Our target is a winged helix-turn-helix transcriptional regulator from Verrucomicrobiaceae, or possibly one domain of it. The site we are looking at is built mainly from helical residues and the loops beside them, with a little strand at the edge.

Here is the target sequence: MSSSSRPCPALIARQASVFKALAHPGRMAMVHALADGPLPATQLATIAGCTPPTASRHLAVLRVAGVLRDERRGQQVFYHLSYPCVLSFAECIEHTEPDHQSSTPCCA

And here is the starting binder, a nanobody: EVQLVESGGGQVETGGSLRLSCQASGSVSSIRFMAWFRQRPGKEREFVATILISSGITTYGSSVKGRFTISRDNAKSTVYLQMNSLKPEDTAVYYCYAGFKSGESWGQGTQVTVSS

A model of the two together, with the target as the first chain:
């Protein structure tokens, strides 16, 4: 039974798990990097500023939540952004500026 | 093919500042992100900072956050590292790095020496 105006509990739980997976600066940096196309894990580790084991854990969190998918290309694994719409939400946050707020740069 | 040339290294006293530059040449439109790494005496090369070329989003190593700032000038194909509040443990060879879709490029390095 579908309803366009009332999301089911399973959908709400899935949405919450996606936002939880995105709630880390390193994982968000990886997501932004993938906006321009797929990248291998080693470059995503560099972008997130973390060790390869930590990057593997971050990538697993994002993949399990459905934010990323992996693709084997020969001996390398490339990651793709499966939910490009997460970037639209990030863009909304970037464009929204509090009134008279200038104390902290958004990206610096 | 991309070539990276670092400049701006030198000697400075503790608490001082330096600004490193890295100019990219060649197929610069293929660069996805640029980064700085460093190799301290007797240590492995370590991450310092990154900047995504298209969005400008930056990431910093914990030991330099708040003191170092990476920035870019896309018109000059140049990335900078502003290093403030320098400490003797920041003494290292600093390397510029460029990441591509399927590869990477390294500069030759520039020496930074912070004296006590």
């Amino acid at each position: 039974m579908s309803s366009s105006s009332r999301p089911c509990p399973a959908l709400i739980a899935r949405q919450a798990s996606v936002f939880k997976a995105l709630a880390h600066p390193g994982r968000m940096a990886m997501v932004h990097a993938l906006a321009d196309g797929p990248l291998p894990a080693t470059q995503l580790a560099t972008i997130a500023g973390c060790t390869p084991p930590t990057a593997s854990r971050h990538l697993a969190v994002l993949r399990v939540a459905g934010v990323l998918r992996d693709e084997r290309r020969g001996q390398q694994v490339f990651y793709h952004l499966s939910y490009p719409c997460v970037l639209s939400f990030a863009e909304c946050i970037e464009h929204t500026e509090p009134d008279h707020q200038s104390s902290t740069p958004c990206c610096a | 093919e991309v070539q990276l040339v670092e400049s701006g290294g030198g000697q400075v006293e503790t608490g001082g500042s330096l600004r490193l530059s890295c100019q990219a040449s060649g197929s610069v439109s293929s660069i996805r992100f640029m980064a700085w790494f460093r190799q301290r005496p007797g240590k492995e090369r370590e991450f310092v900072a990154t900047i995504l070329i298209s969005s400008g989003i930056t990431t910093y190593g914990s030991s330099v956050k708040g003191r170092f700032t990476i920035s870019r000038d896309n018109a000059k194909s140049t990335v900078y590292l502003q290093m403030n509040s320098l400490k003797p443990e920041d003494t290292a060879v600093y390397y510029c790095y460029a990441g591509f879709k399927s590869g990477e490029s390294w500069g030759q390095g520039t020496q930074v020496t912070v004296s006590s």

Residues are numbered sequentially along each chain, with no antibody numbering scheme. Every structure and effect I describe is a computed prediction, and real binding may differ.

On the target, one helical stretch presents A29, H32, A33 and D36, a loop runs from G37 to P40, and another helix presents Q43, T46, I47 and A48, followed by G49. The strand residues Q76 and F78 lie at the margin. The nanobody brings R32 and F33 from CDR1, and T50, L52, S54, I57 and T59 from CDR2. Its framework residues F37 and F47 rest on the target's T46 and G49, while the CDR3 backbone hydrogen-bonds to Q43.

Each variant makes one mutation in the binder and is compared with the incumbent, the best design so far.

We begin in CDR2 with L52R, which is computed to be strongly unfavorable. The leucine lies against the target's H32, A33 and I47, and with arginine there the complex can no longer be placed reliably. A long, charged side chain is probably a poor match for this largely nonpolar patch.

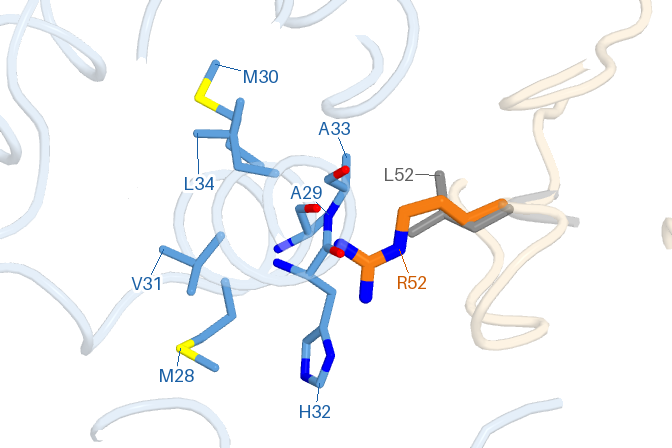
L52R is overlaid on the earlier design's pose beside target residues M28 to L34, with the old side chain in gray, the new one in orange and the target in blue. Here and below, any dashes link polar atoms that lie close in one sampled model; a bond that most other predictions lack is treated as absent in the text.

In CDR1, F33Y is expected to give a much weaker binder. Tyrosine touches the same target residues as phenylalanine, Q43, T46 and I47, but the binder's G103 loses its backbone hydrogen bond to Q43. The added hydroxyl may disturb the fit around that glutamine, although the contacts hardly account for so large a drop.

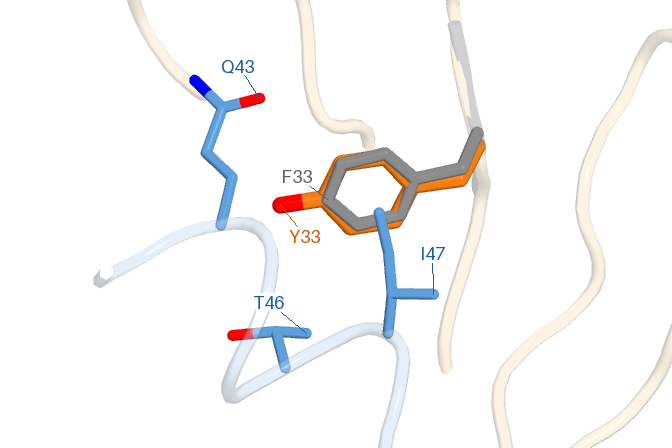
F33Y is shown with target residues Q43, T46 and I47.

With G99V, in CDR3, the prediction is essentially unchanged. Glycine only grazes the target's Q43, whereas valine sits against it. At the same time the binder's F100 and G103 lose their backbone hydrogen bonds to Q43, so the gain and the loss may cancel. We keep the starting design.

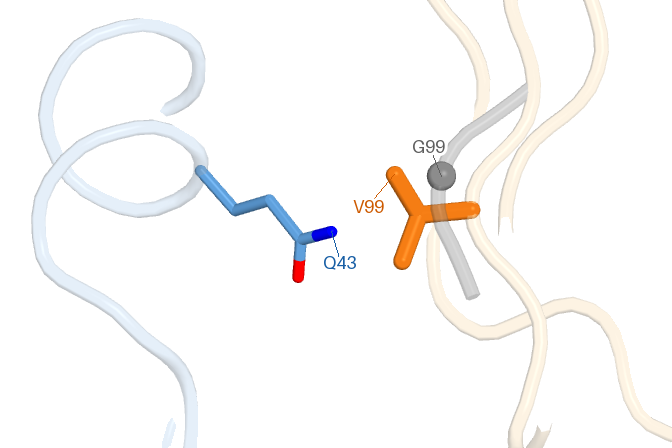
G99V is shown with the target's Q43.

Back in CDR2, T50S is computed to be favorable. Threonine touches the target's T46 and hydrogen-bonds to the backbone of I47. Serine keeps that bond and gives up the T46 contact, while the binder's Y97 now rests against T46. My reading is that the hydroxyl does the useful work, and that dropping the methyl lets the surfaces settle together. This variant becomes the incumbent.

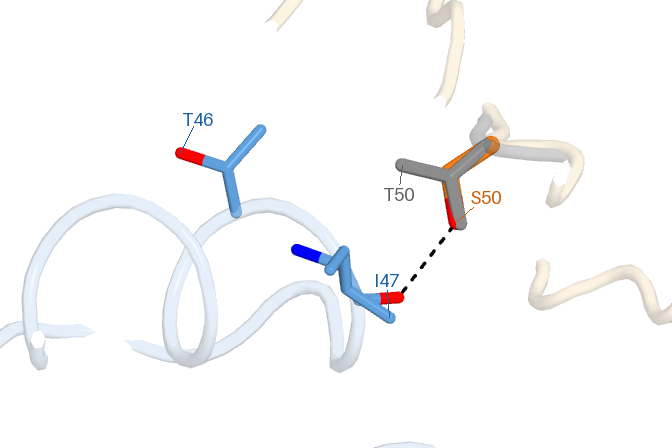
T50S is shown with target residues T46 and I47.

Now take Y97Q, in CDR3, which is expected to make a stronger binder. Tyrosine hydrogen-bonds to the target's Q43 and leans on T46, whereas glutamine merely brushes T46. The design improves while giving up contacts, so they do not explain the result. Perhaps the ring was a costly fit beside this helix. The incumbent now carries T50S and Y97Q.

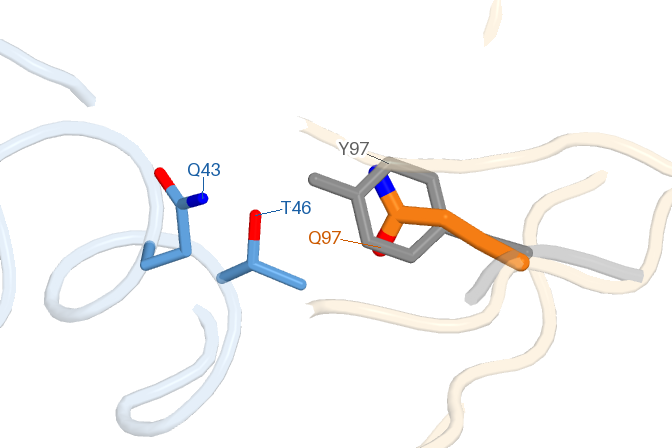
Y97Q is shown with target residues Q43 and T46.

Further along CDR3, F100I is computed to be neutral. This position hydrogen-bonds to the target's Q43 through its backbone, which isoleucine does just as well. Elsewhere, the binder's R32 adds hydrogen bonds to the backbone of D36 and P38, and its E104 moves against Q43, with no net benefit. Phenylalanine stays.

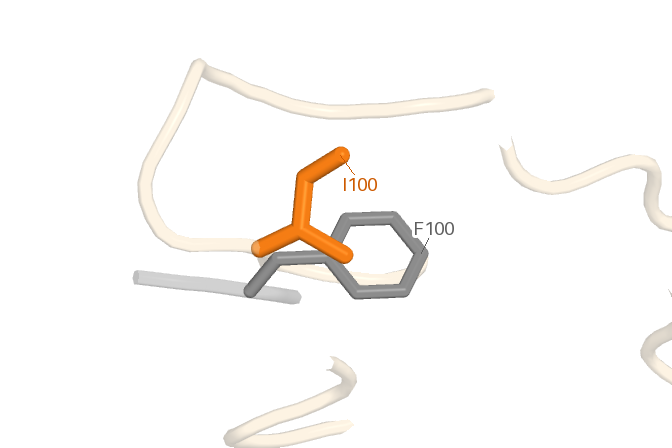
F100I is shown on its own, with no target residue near enough to be drawn.

A much weaker binder is expected from L52G. Glycine removes the side chain that covered the target's H32, A33 and I47, and no dependable binding arrangement emerges. Arginine might have been blamed on charge or length alone, but this suggests that the leucine's nonpolar bulk is itself needed. Glycine may also loosen the loop.

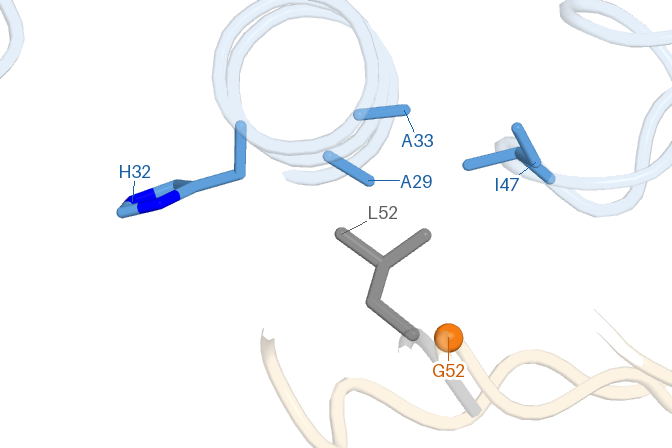
L52G is shown with target residues A29, H32, A33 and I47.

Next, R32K in CDR1 is computed to be unfavorable. The binder's arginine hydrogen-bonds to the backbone of the target's A33 and G37 and lies along D36, G37 and L39. Lysine retains only a glancing contact with D36. Since both are positively charged, the difference probably lies in arginine's broad, flat guanidinium group, which can reach several backbone carbonyls at once.

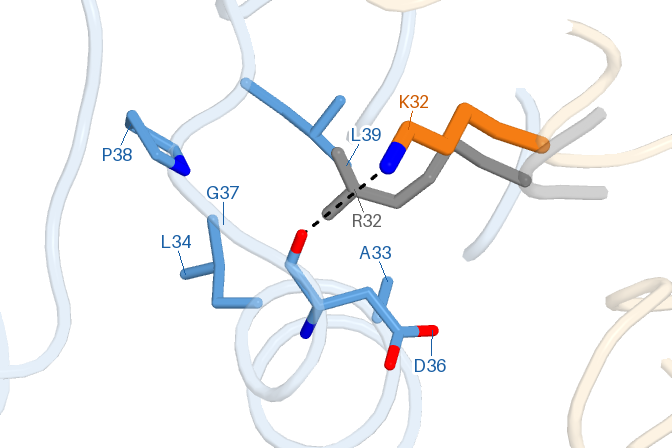
R32K is shown with target residues A33, L34 and D36 to L39.

For S50D, the computed effect is strongly unfavorable. Serine hydrogen-bonds to the backbone of the target's I47, and with aspartate the binder's position becomes uncertain. Near the end of a helix, the available backbone partners are usually carbonyl oxygens. Serine and threonine can donate a hydrogen bond to them, whereas a carboxylate cannot and would be costly to bury.

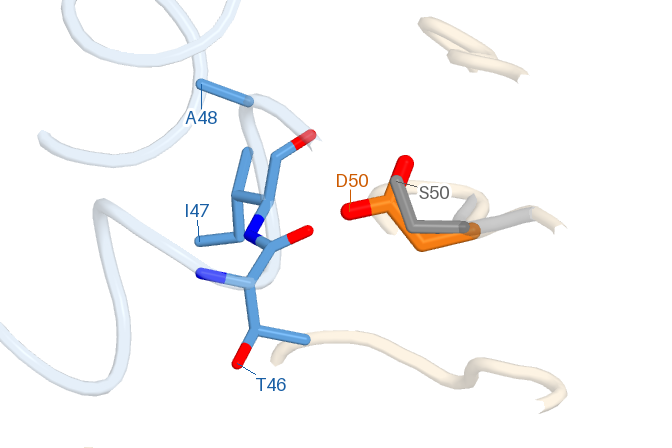
S50D is overlaid on the earlier design's pose beside target residues T46, I47 and A48.

Moving to CDR3, E104Y leaves the expected binding about where it was. Glutamate makes only marginal contact with the target's Q43, and the same is true of tyrosine. The ring apparently finds no useful surface here, and the incumbent stands.

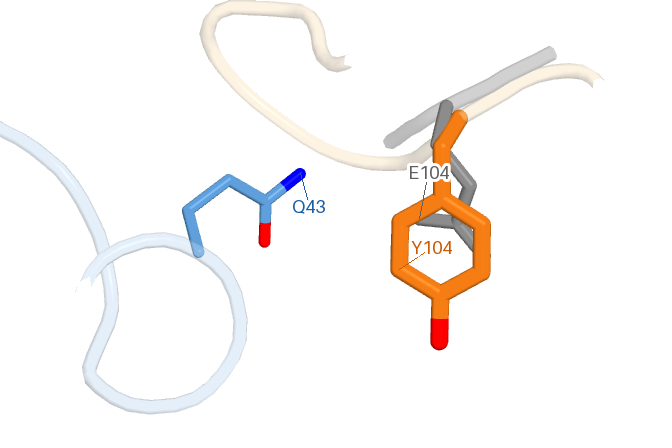
E104Y is shown with the target's Q43.

The L52Y variant is expected to be a far weaker binder. Leucine's fit against the target's H32, A33 and I47 gives way to a complex with no trustworthy orientation. Tyrosine offers plenty of nonpolar surface, but its long, rigid ring probably cannot occupy the same space. The patch seems to select for size and shape as well as hydrophobicity.

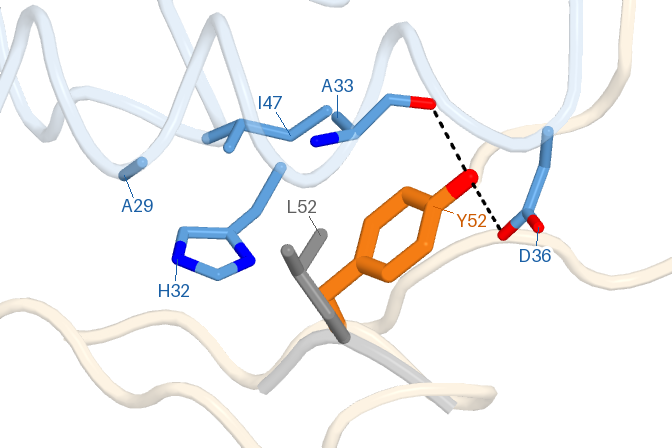
L52Y is shown with target residues A29, H32, A33, D36 and I47.

E104R is computed to be highly unfavorable. The glutamate scarcely reaches the target's Q43, yet with arginine the prediction cannot settle on a complex. So slight a contact does not explain this. Tyrosine already removes the negative charge without harm, so the trouble may lie in adding a positive one, or in how arginine affects the CDR3 loop.

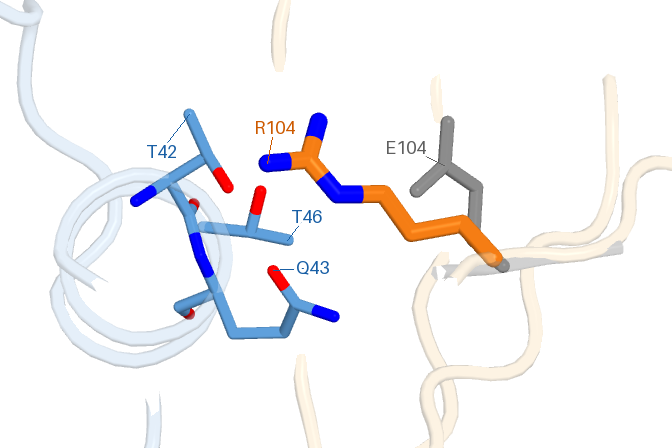
E104R is overlaid on the earlier design's pose beside target residues T42, Q43 and T46.

Returning to CDR1, we have F33K, expected to be a much weaker binder. Phenylalanine spans the target's Q43, T46 and I47, and lysine yields no reliable placement at all. It likely fails to reproduce the ring's flat surface, and it brings a charge to a spot with no acidic partner among those residues.

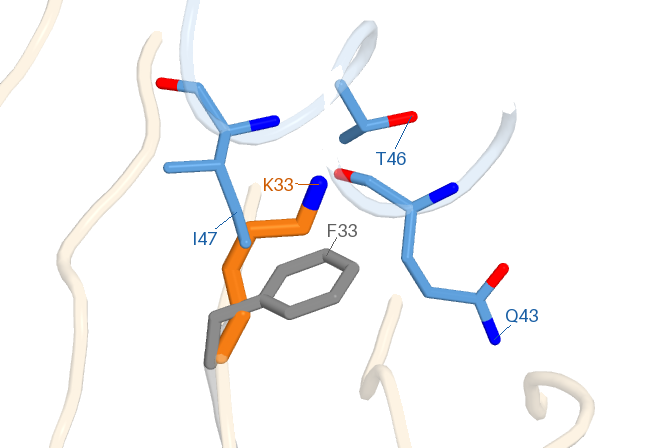
F33K is overlaid on the earlier design's pose beside target residues Q43, T46 and I47.

Putting proline into CDR2, with L52P, is computed to be very unfavorable. Proline still touches the target's I47 but loses the H32 and A33 contacts that leucine makes. The binder's S50 gains a hydrogen bond to the backbone of T46, which does not compensate. Proline is probably too short to bridge the two helices, and it may also distort the binder's backbone.

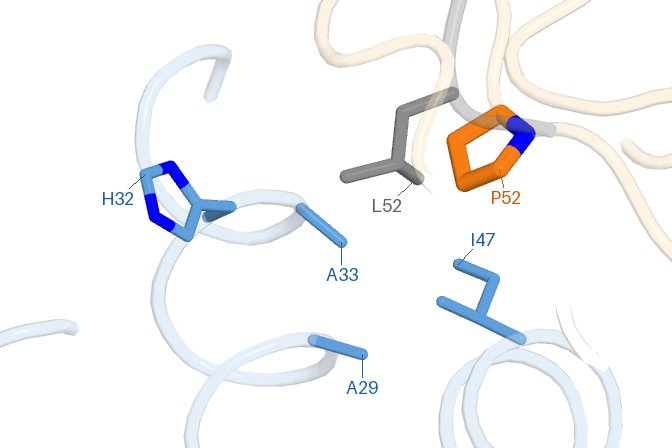
L52P is shown with target residues A29, H32, A33 and I47.

From F33L we expect a weaker binder. Leucine keeps phenylalanine's contacts with the target's Q43 and T46 but falls short of I47. The neighbors shift too: the binder's S50 touches T46 and moves its hydrogen bond from the backbone of I47 to that of T46, while F100 loses its bond to Q43 and E104 gains one. The penalty is milder than for tyrosine or lysine, which suggests that a compact hydrocarbon is a partial substitute for the ring.

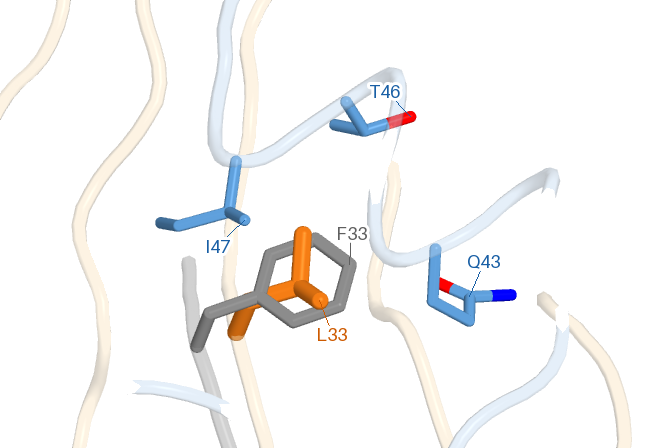
F33L is shown with target residues Q43, T46 and I47.

In CDR3, S102G makes no appreciable computed difference. Serine lightly touches the target's Q43, Q76 and F78, and glycine has no lasting contact. The binder's R32 gains a hydrogen bond to the backbone of P38, and its E104 comes up against Q43. The serine side chain seems to contribute little in this design, and the mutation is not carried forward.

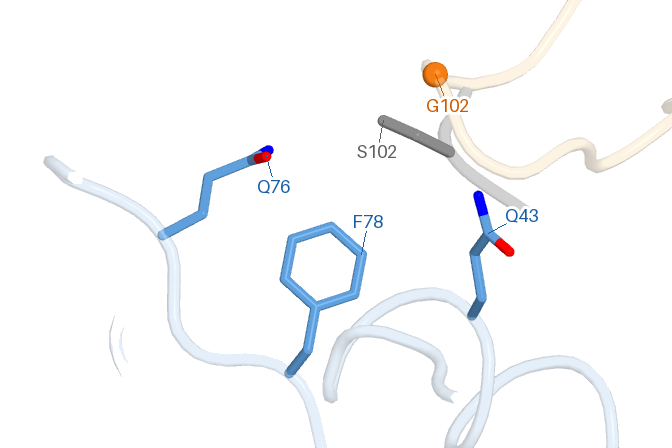
S102G is shown with target residues Q43, Q76 and F78.

F33M is computed to be strongly unfavorable. Methionine reaches the target's Q43 and I47 but misses T46, which phenylalanine also covers. The binder's S50 loses its hydrogen bond to the backbone of I47, although R32 adds one to the backbone of D36. Being nonpolar is evidently not enough. I would infer that the plain, rigid ring both covers this helix and helps keep its neighbors in register.

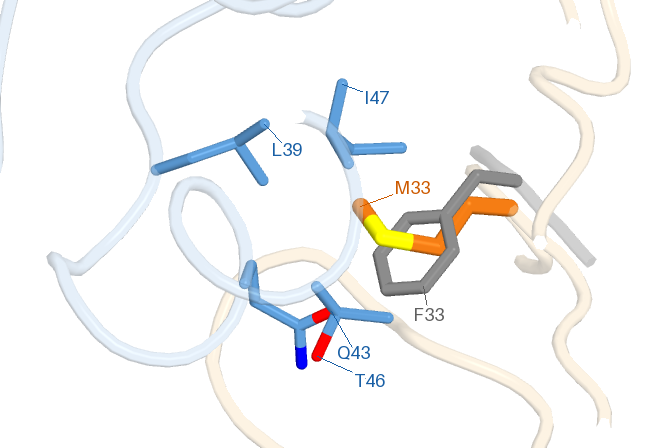
F33M is shown with target residues L39, Q43, T46 and I47.

With I57V, in CDR2, we get a variant that is expected to be a stronger binder. Isoleucine rests on the target's H32, and valine touches A29 as well as H32. The shorter side chain gains a contact, which suggests that removing a carbon lets this part of the loop sit closer to the helix. I57V joins T50S and Y97Q in the incumbent.

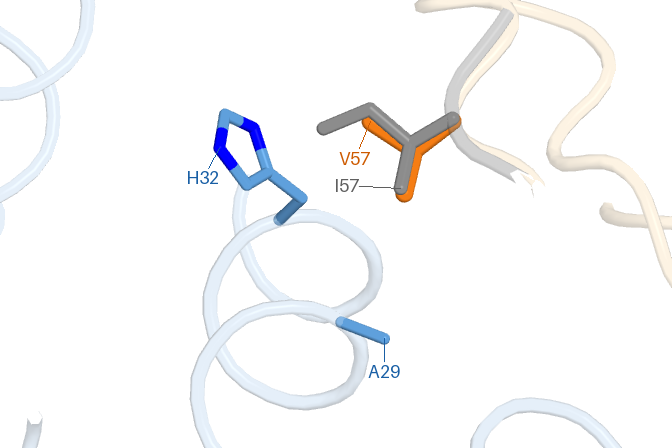
I57V is shown with target residues A29 and H32.

On that background, E104S is computed to be neutral. Neither the glutamate nor the serine keeps a persistent contact with the target. The binder's K101 comes to lie against the target's F78, without a noticeable benefit. Together with the tyrosine result, this suggests that the acidic side chain is dispensable, and the incumbent stays.

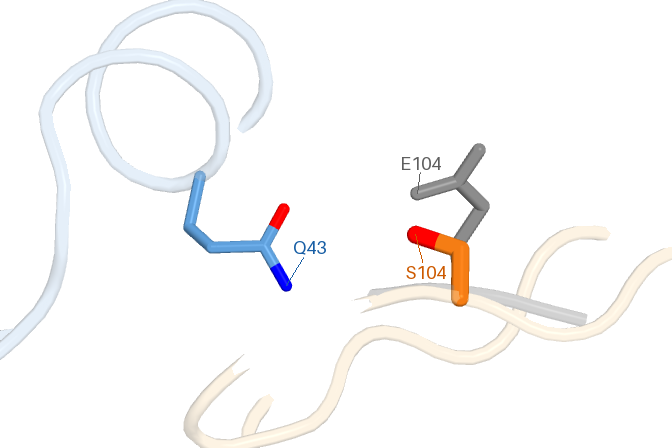
E104S is shown with the target's Q43.

The best design overall therefore carries T50S, Y97Q and I57V. It is expected to be a much stronger binder than the starting nanobody, and its interface is predicted with confidence. That interface retains the main starting contacts, with V57 also reaching the target's A29 and S102 hydrogen-bonding to Q76.

Here is its sequence: EVQLVESGGGQVETGGSLRLSCQASGSVSSIRFMAWFRQRPGKEREFVASILISSGVTTYGSSVKGRFTISRDNAKSTVYLQMNSLKPEDTAVYYCQAGFKSGESWGQGTQVTVSS

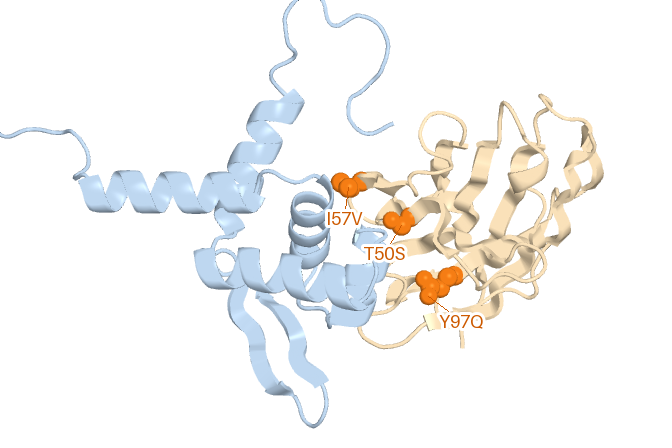
The whole final complex is shown with the target in pale blue, the binder in pale orange and the side chains that differ from the start as orange spheres.

So what does this target want from a binder? The predictions favor a closely fitted nonpolar center around the target's I47. Leucine at binder position 52 bridges from there to H32 and A33, and phenylalanine at 33 covers Q43, T46 and I47. Every replacement tried at either position is predicted to weaken binding. Beside them, arginine at 32 is favored over lysine for engaging the target's backbone at A33 and G37.

Around that center, the predictions favor modest side chains: a small hydroxyl at 50 for the backbone of I47, valine at 57 against A29 and H32, and glutamine over tyrosine at 97. The binder's S54, T59, F37 and F47 also make contacts, but their importance is untested. CDR3 holds the target's Q43 through its backbone and tolerates several side-chain changes, at 99, 100, 102 and 104.

The predictions argue against charge at 33, 50 or 52, against arginine at 104, and against enlarging or shrinking the central nonpolar side chains. And they give little reason to chase extra contacts for their own sake, since every mutation retained here makes a side chain smaller.